# Fitting a minibinder to ribose-5-phosphate isomerase A

On the surface of ribose-5-phosphate isomerase A, the enzyme's first helix lies beside an exposed strand near its C-terminus. Together they present a patch of methionine and phenylalanine side chains with lysines around the rim. A 72-residue minibinder was modelled covering this patch.

Target sequence: MDAKLNACMGAMKYLKDGMVLGLGTGSTVFHFINLVGEKMKKGKKFVCVATSFDTEMLAKKNGIPIVSLDQVSKIDLAVDGADMVAKDYVLKGGGGALAREKVVDYFAEKFLVVIDEGKLKAKSYPVVVECLPFAYSTVMKELERMGARPKLRTGGGKVGPVVSDNGNFLLDCEMKITNAKKMEQDINSIPGVVENGIFTRFSKVIVGTETGFREL

Starting binder: GKIVVKLKLNNGKPHKDGESSSDVAHYELDFSDEDKEDIKDFAEFFIEVLKERGASPEQIEELRKLFEEAMQ

This is the structural model for those sequences.
Amino acid sequence: MDAKLNACMGAMKYLKDGMVLGLGTGSTVFHFINLVGEKMKKGKKFVCVATSFDTEMLAKKNGIPIVSLDQVSKIDLAVDGADMVAKDYVLKGGGGALAREKVVDYFAEKFLVVIDEGKLKAKSYPVVVECLPFAYSTVMKELERMGARPKLRTGGGKVGPVVSDNGNFLLDCEMKITNAKKMEQDINSIPGVVENGIFTRFSKVIVGTETGFREL
Amino acid sequence: GKIVVKLKLNNGKPHKDGESSSDVAHYELDFSDEDKEDIKDFAEFFIEVLKERGASPEQIEELRKLFEEAMQ
């Protein structure tokens, strides 16, 4: 059985007809998007906001209409994945969608993190920082002064920096997290930073295994 | 409110010794904050998924009873 699908089955408990949904990004949320699409085929109605162009394309494939964020006054439920789960934070940004994800996920009344159990076993993961392109080198220097080892993300089928859906650069930062909430705020206080991958606000973590799911 | 569901799912594969294996499905559900209509909606969805995964009619009936008790 698929652990990612099982995590998303657990999230379906929170889904109610008529909700405004925030749809996360990534291979785990892929399953949640499919399940939402199935509910809509059976007559349930949702208003959905995406966290990436990838999510918009998946939603369209599943018959799920997407509205822009400025067309909703609330988000009832957001469902999103993570690259690593720790006691009081999660790390996101491997897919480069962290900035839109944090806007959507933190605005939601309830934000569910769906993961396969491997994300509980991760010992480290880079802190991803999205920054304005013209400021990338000064942001890197400020991150180094905080004790990080930032690297500009490059490649992805072209020469040069990876560009986010927002037109920004991504920095993959090796750094020790000693106070996640303070570090989330401190990184965002650097001029030129758009957002970072330390997420300290979420409602529940739902873990999928090969045999089922559980809530933490 | 918490429900722990453990069941042997029949995936059509033969069992060498006829014993239950490590493929026992395990789900943990907490309905402490949900009203009866929410529990009922999820139960319909969950039961349909487990039918597709090979749950027997007896297992489905046990699940219905568990959800009915949670709605008390």

The binder's second strand paired with the target's strand, through backbone hydrogen bonds from binder H26 and E28 to target T211 and F213. Its first helix lay across target M9, M12 and K13.

Each mutant was made from, and compared with, the best design so far, called the parent. All structures and changes in binding described here were computed by a prediction model, not measured.

## 1. A25->M and F42->K

Binder A25, on the pairing strand, only grazed target M1 and T211, while F42, on the helix, rested against target M12 and K13. With both mutated, predicted binding was far weaker, and the starting design stayed the parent. The mutant could not be placed reliably. A charge in a hydrophobic contact is a plausible cause, but this mutant alone could not separate the two mutations.

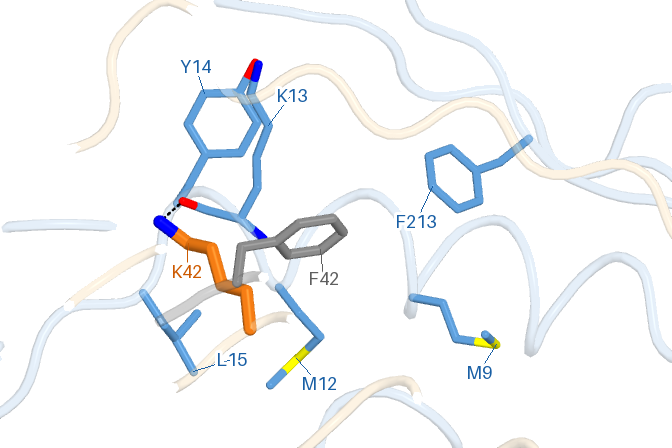
F42->K near target M9, M12, K13 and F213, with the old side chain in gray, the new one in orange and target residues in blue. The close-ups each come from a single predicted structure, whose polar contacts are dashed; the text follows the consensus of the predictions, so the two can differ.

## 2. F31->D

In the loop after the binder's pairing strand, F31 leaned on target K13. Aspartate weakened predicted binding and was dropped. No dependable pose emerged. An acid beside a lysine looks attractive, but much of a lysine is hydrocarbon, which the ring probably covered better.

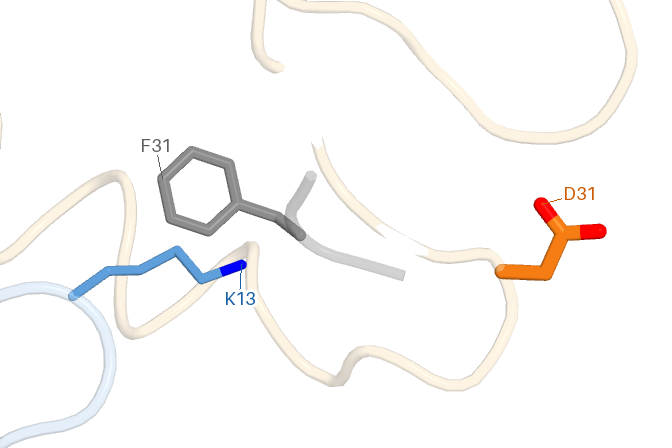
F31->D beside target K13, with the mutant laid onto the parent's pose.

## 3. A25->M

This time A25, with its faint contact to target M1 and T211, was mutated alone. Predicted binding became stronger, and the mutant became the parent. Methionine settled against both residues, apparently filling space that alanine could not reach. This also pointed to F42->K as the damaging mutation in the first mutant.

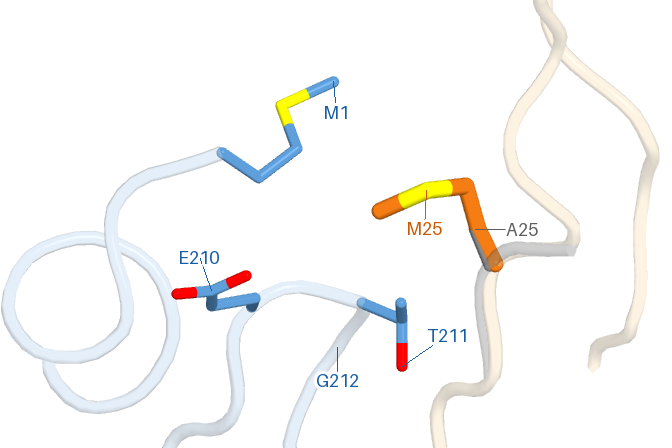
A25->M among target M1, E210, T211 and G212.

## 4. Y27->K

Binder Y27, also on the pairing strand, lay over target G212 and F213. The lysine mutant was predicted to bind far more weakly and was discarded. Its position on the target was uncertain. Glycine leaves the backbone exposed, and a flat ring likely covers that spot better than a flexible, charged chain.

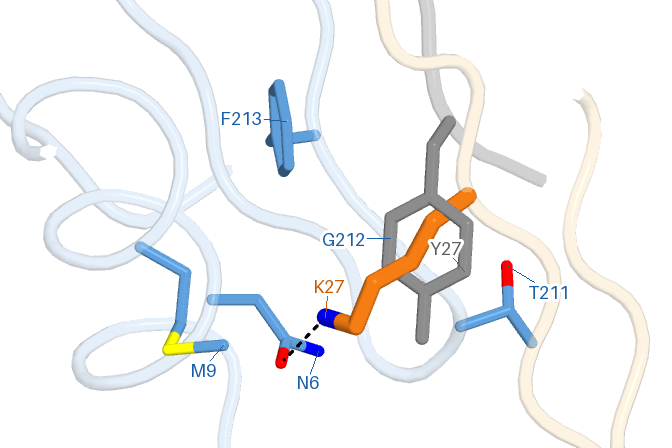
Y27->K with target N6, M9, G212 and F213.

## 5. E34->Q

Binder E34, in the loop between strand and helix, formed a salt bridge with target K13. Glutamine strengthened predicted binding and was carried forward. The salt bridge gave way to a hydrogen bond with the backbone of K13. An amide can donate hydrogen bonds as well as accept them, which may have suited this spot.

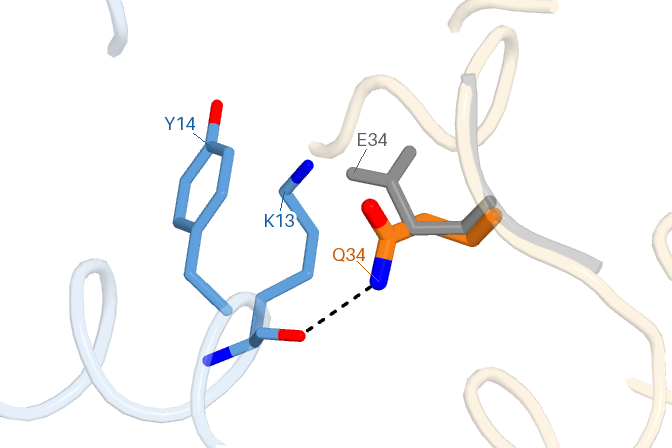
E34->Q next to target K13 and Y14.

## 6. K16->A

The binder's K16 sat in a loop with no lasting contact to the target. Predicted binding was essentially unchanged with alanine, so the parent was retained. Alanine made no steady contact either, as expected for a position away from the interface.

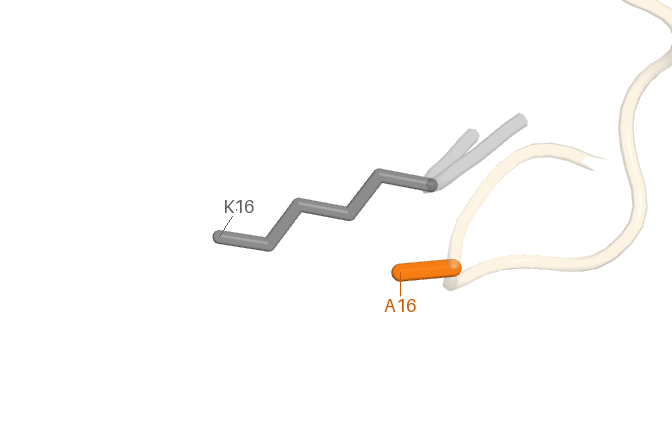
K16->A on the binder, with no target residue near enough to draw.

## 7. D41->E and E48->Q

On the binder's helix, D41 formed a salt bridge with target K44, and E48 did so with target K42. Together the mutations gave stronger predicted binding, and both were kept. E41 still paired with K44, while Q48 had no regular partner. The longer acid may have reached its lysine more easily, but neither mutation was tested alone, so the credit cannot be assigned.

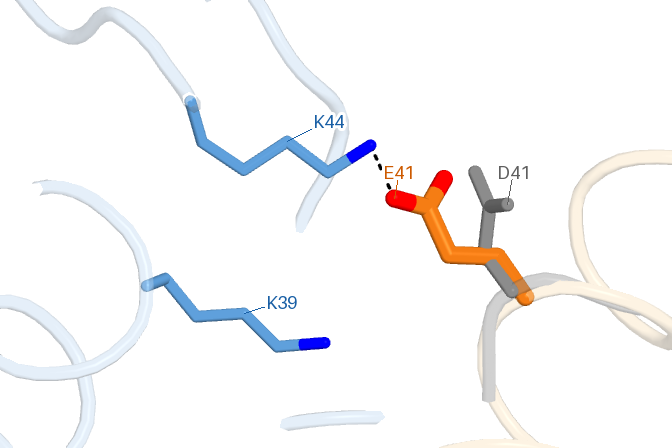
D41->E near target K39 and K44.

## 8. Y27->W and E41->Q

Binder Y27 covered target G212 and F213, and E41 held the salt bridge to target K44. Predicted binding came out far weaker, and neither mutation was kept. The model found no convincing placement. A bulkier ring, the loss of a charge, or both could have been responsible.

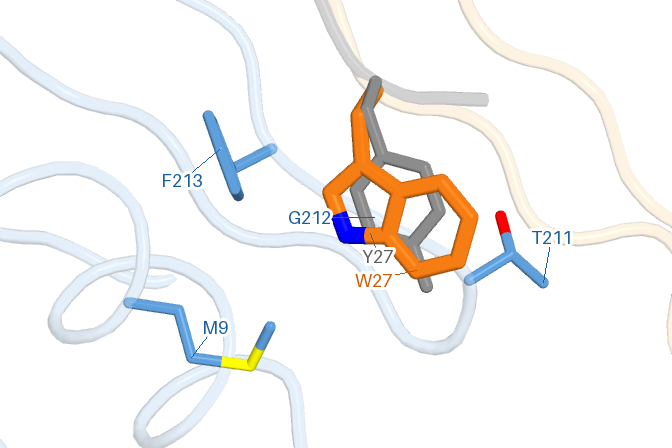
Y27->W with target M9, T211, G212 and F213.

## 9. F46->Y

From the binder's helix, F46 touched target M9 and F213, spanning the target's helix and strand. Adding a hydroxyl made predicted binding far weaker, so phenylalanine stayed. There was no reliable pose to inspect, but this hydrophobic site may offer neither room nor a hydrogen-bond partner for a polar group.

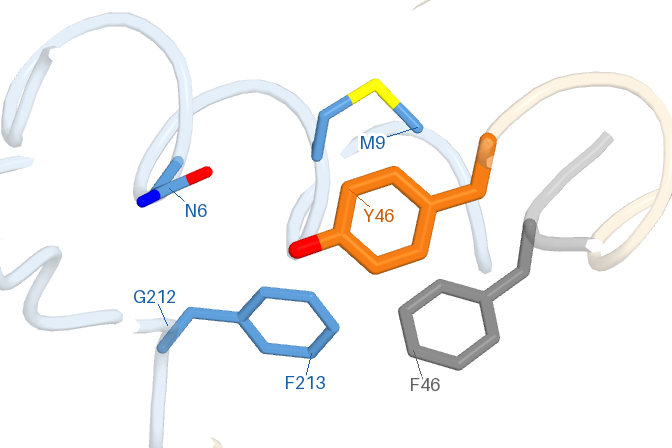
F46->Y among target N6, M9, G212 and F213.

## 10. F42->Y and F46->M

Binder F42 sat against target M12 and K13, and F46 against target M9 and F213. This double mutant had far weaker predicted binding and was set aside. Y42 kept the old contacts and added a hydrogen bond to the backbone of M9, while M46 touched M9 but lost F213. Elsewhere, binder D30 no longer lay close to the like-charged target E215. The lost F213 contact may have outweighed these apparent gains, though the tyrosine could also have been costly.

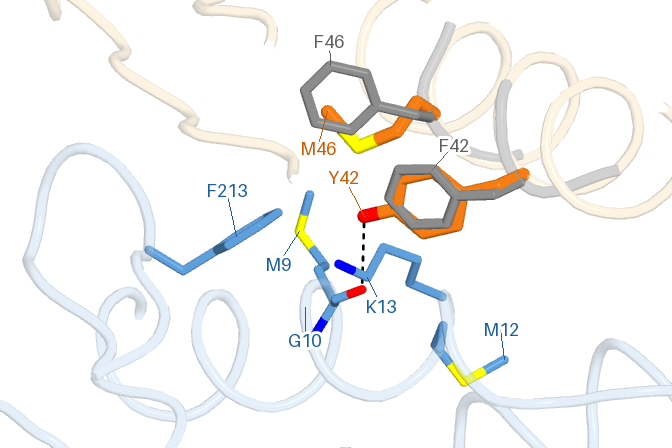
F42->Y and F46->M with target M9, M12, K13 and F213.

## 11. Y27->I and D30->E

On the binder's strand, Y27 rested on target G212 and F213, while D30 hydrogen-bonded through its backbone to target K13 and sat near target E215. Predicted binding was far weaker with the pair, and the parent stood. The resulting complex was too uncertain to read. Isoleucine lacks a flat ring, and a longer acid might have increased repulsion from E215, so either could have contributed.

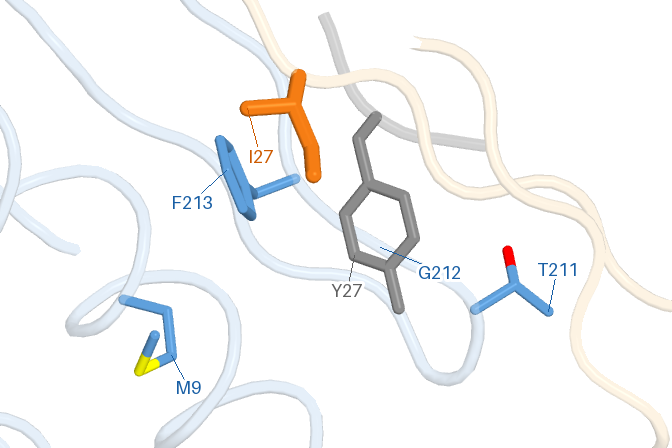
Y27->I beside target M9, T211, G212 and F213.

## 12. L29->D

Binder L29, on the same strand, pressed against target F213. Aspartate left predicted binding far weaker and was rejected. The mutant had no well-defined position on the target. A short, charged side chain is a poor partner for a phenylalanine ring, and it may also have unsettled the strand.

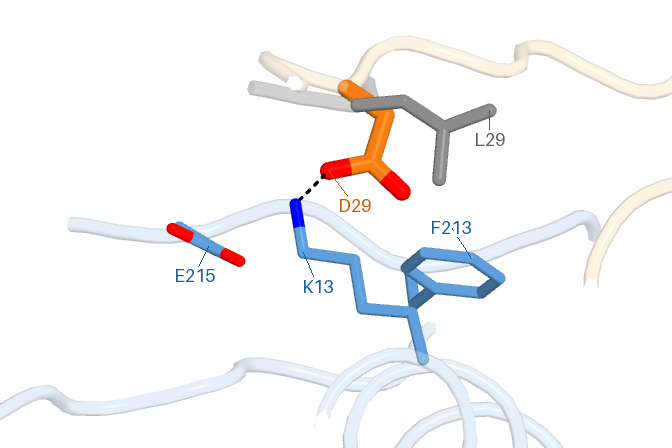
L29->D near target K13, F213 and E215.

## 13. M25->L

The binder's M25 contacted target M1 and T211. With leucine, predicted binding was far weaker, so methionine remained. L25 kept T211 but no longer reached M1. Leucine is similarly hydrophobic but shorter and branched, suggesting that reach and shape mattered here.

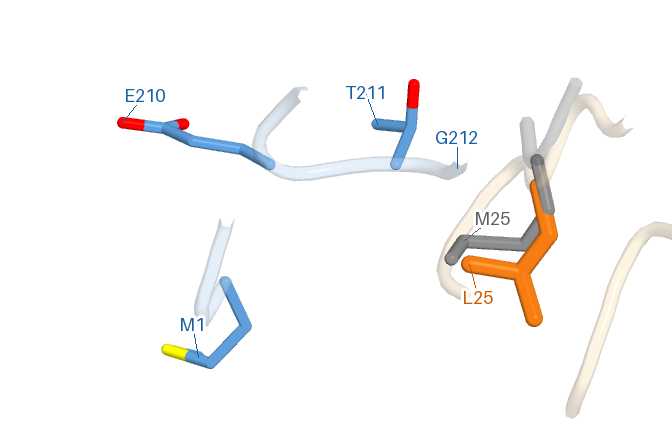
M25->L among target M1, E210, T211 and G212.

## 14. R53->L

Toward the end of the binder's helix, R53 lay along target M1 and M9 and hydrogen-bonded to target N6. The mutation weakened predicted binding and was not adopted. Leucine held on to M1 only. Arginine probably served a double role, with its long stem against the methionines and its polar tip at N6.

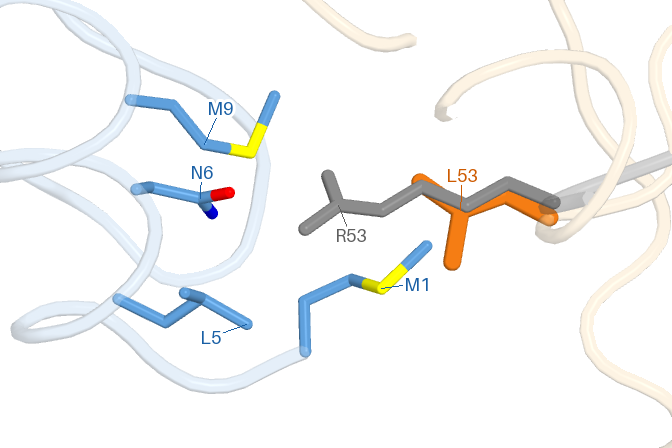
R53->L with target M1, L5, N6 and M9.

## 15. M25->S

Binder M25, still against target M1 and T211, was next changed to serine. Weaker predicted binding followed, and methionine was again retained. Serine merely brushed T211, consistent with a need to reach M1. The contacts do not explain why it cost less than leucine.

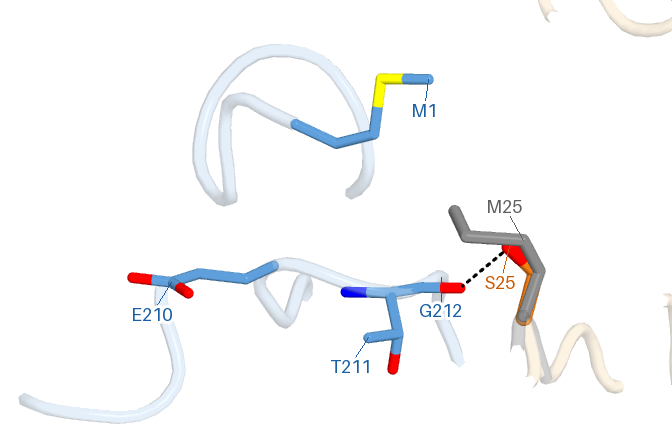
M25->S beside target M1, E210, T211 and G212.

## 16. Y27->W

Here binder Y27, over target G212 and F213, became tryptophan with no other mutation. Predicted binding was far weaker, and tyrosine stayed. W27 still touched both residues, but binder Q34 lost its hydrogen bond to the backbone of target K13. The larger ring may have shifted the binder, although the contacts hardly account for so large an effect. Y27->W was thus enough to explain the eighth mutant, leaving the effect of E41->Q unknown.

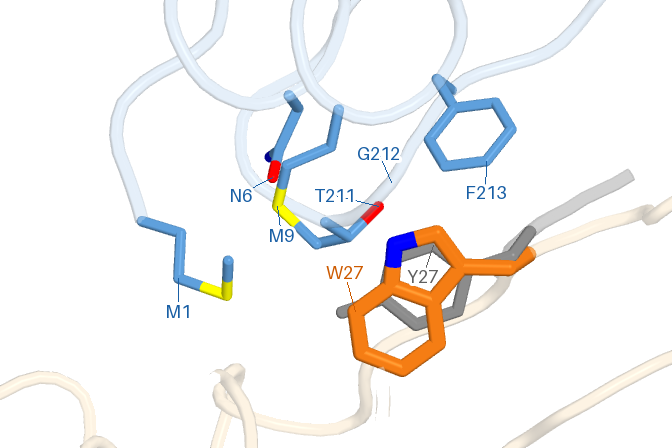
Y27->W among target M1, N6, M9, G212 and F213.

## 17. D33->E

Binder D33, in the loop before the helix, had no consistent contact with the target. Glutamate made predicted binding stronger, and this mutant became the parent. E33 formed salt bridges with target K110 and K204, presumably because the extra methylene brought its charge within range. Binder Q34 lost its hydrogen bond to target K13 here too, though it still touched that residue, so the bond was evidently dispensable.

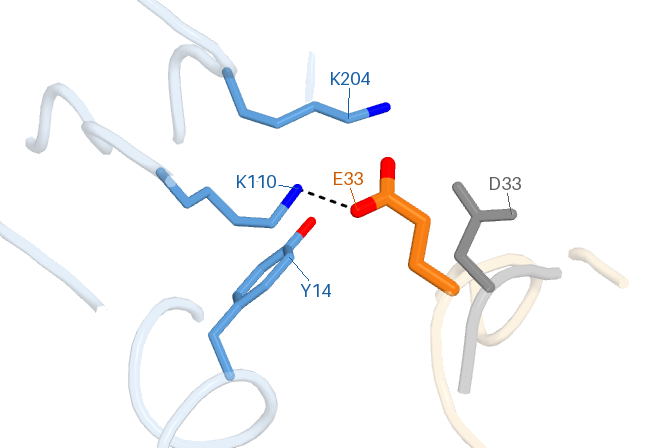
D33->E with target Y14, K110 and K204.

## The final design

The best design was the seventeenth mutant, carrying A25->M, D33->E, E34->Q, D41->E and E48->Q. Its predicted binding was far stronger than the starting design's, and its interface was modelled with confidence.

Final binder: GKIVVKLKLNNGKPHKDGESSSDVMHYELDFSEQDKEDIKEFAEFFIQVLKERGASPEQIEELRKLFEEAMQ

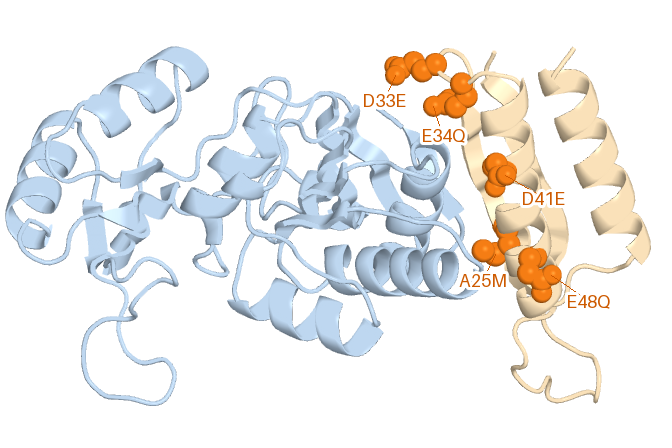
The whole final complex, with the target in pale blue, the binder in pale orange and side chains that differ from the start as orange spheres.

## What this target wants from a binder

The predictions favored a binder strand paired through H26 and E28 with the backbone of target T211 and F213, and carrying closely fitted side chains. These were a long, unbranched methionine at 25 to reach target M1, tyrosine at 27 over target G212 and F213, and hydrophobic leucine at 29. Just beyond the strand, position 31 preferred a ring to an acid against target K13.

On the binder's helix, the predictions favored keeping phenylalanine at 42 and 46 on the patch around target M9, M12 and F213, and arginine at 53 for both packing and a hydrogen bond. Binder F45 and V49 also covered this patch, and D38 paired with target K16, but these were never varied. At the rim, the best design used glutamates at 33 and 41 to reach target lysines, with neutral glutamines at 34 and 48, so not every salt bridge needed keeping.

The things to avoid, by these predictions, were charges at the hydrophobic contacts, shorter side chains at 25 and 53, and enlarged rings at 27 and 46, where even conservative mutations made predicted binding far weaker.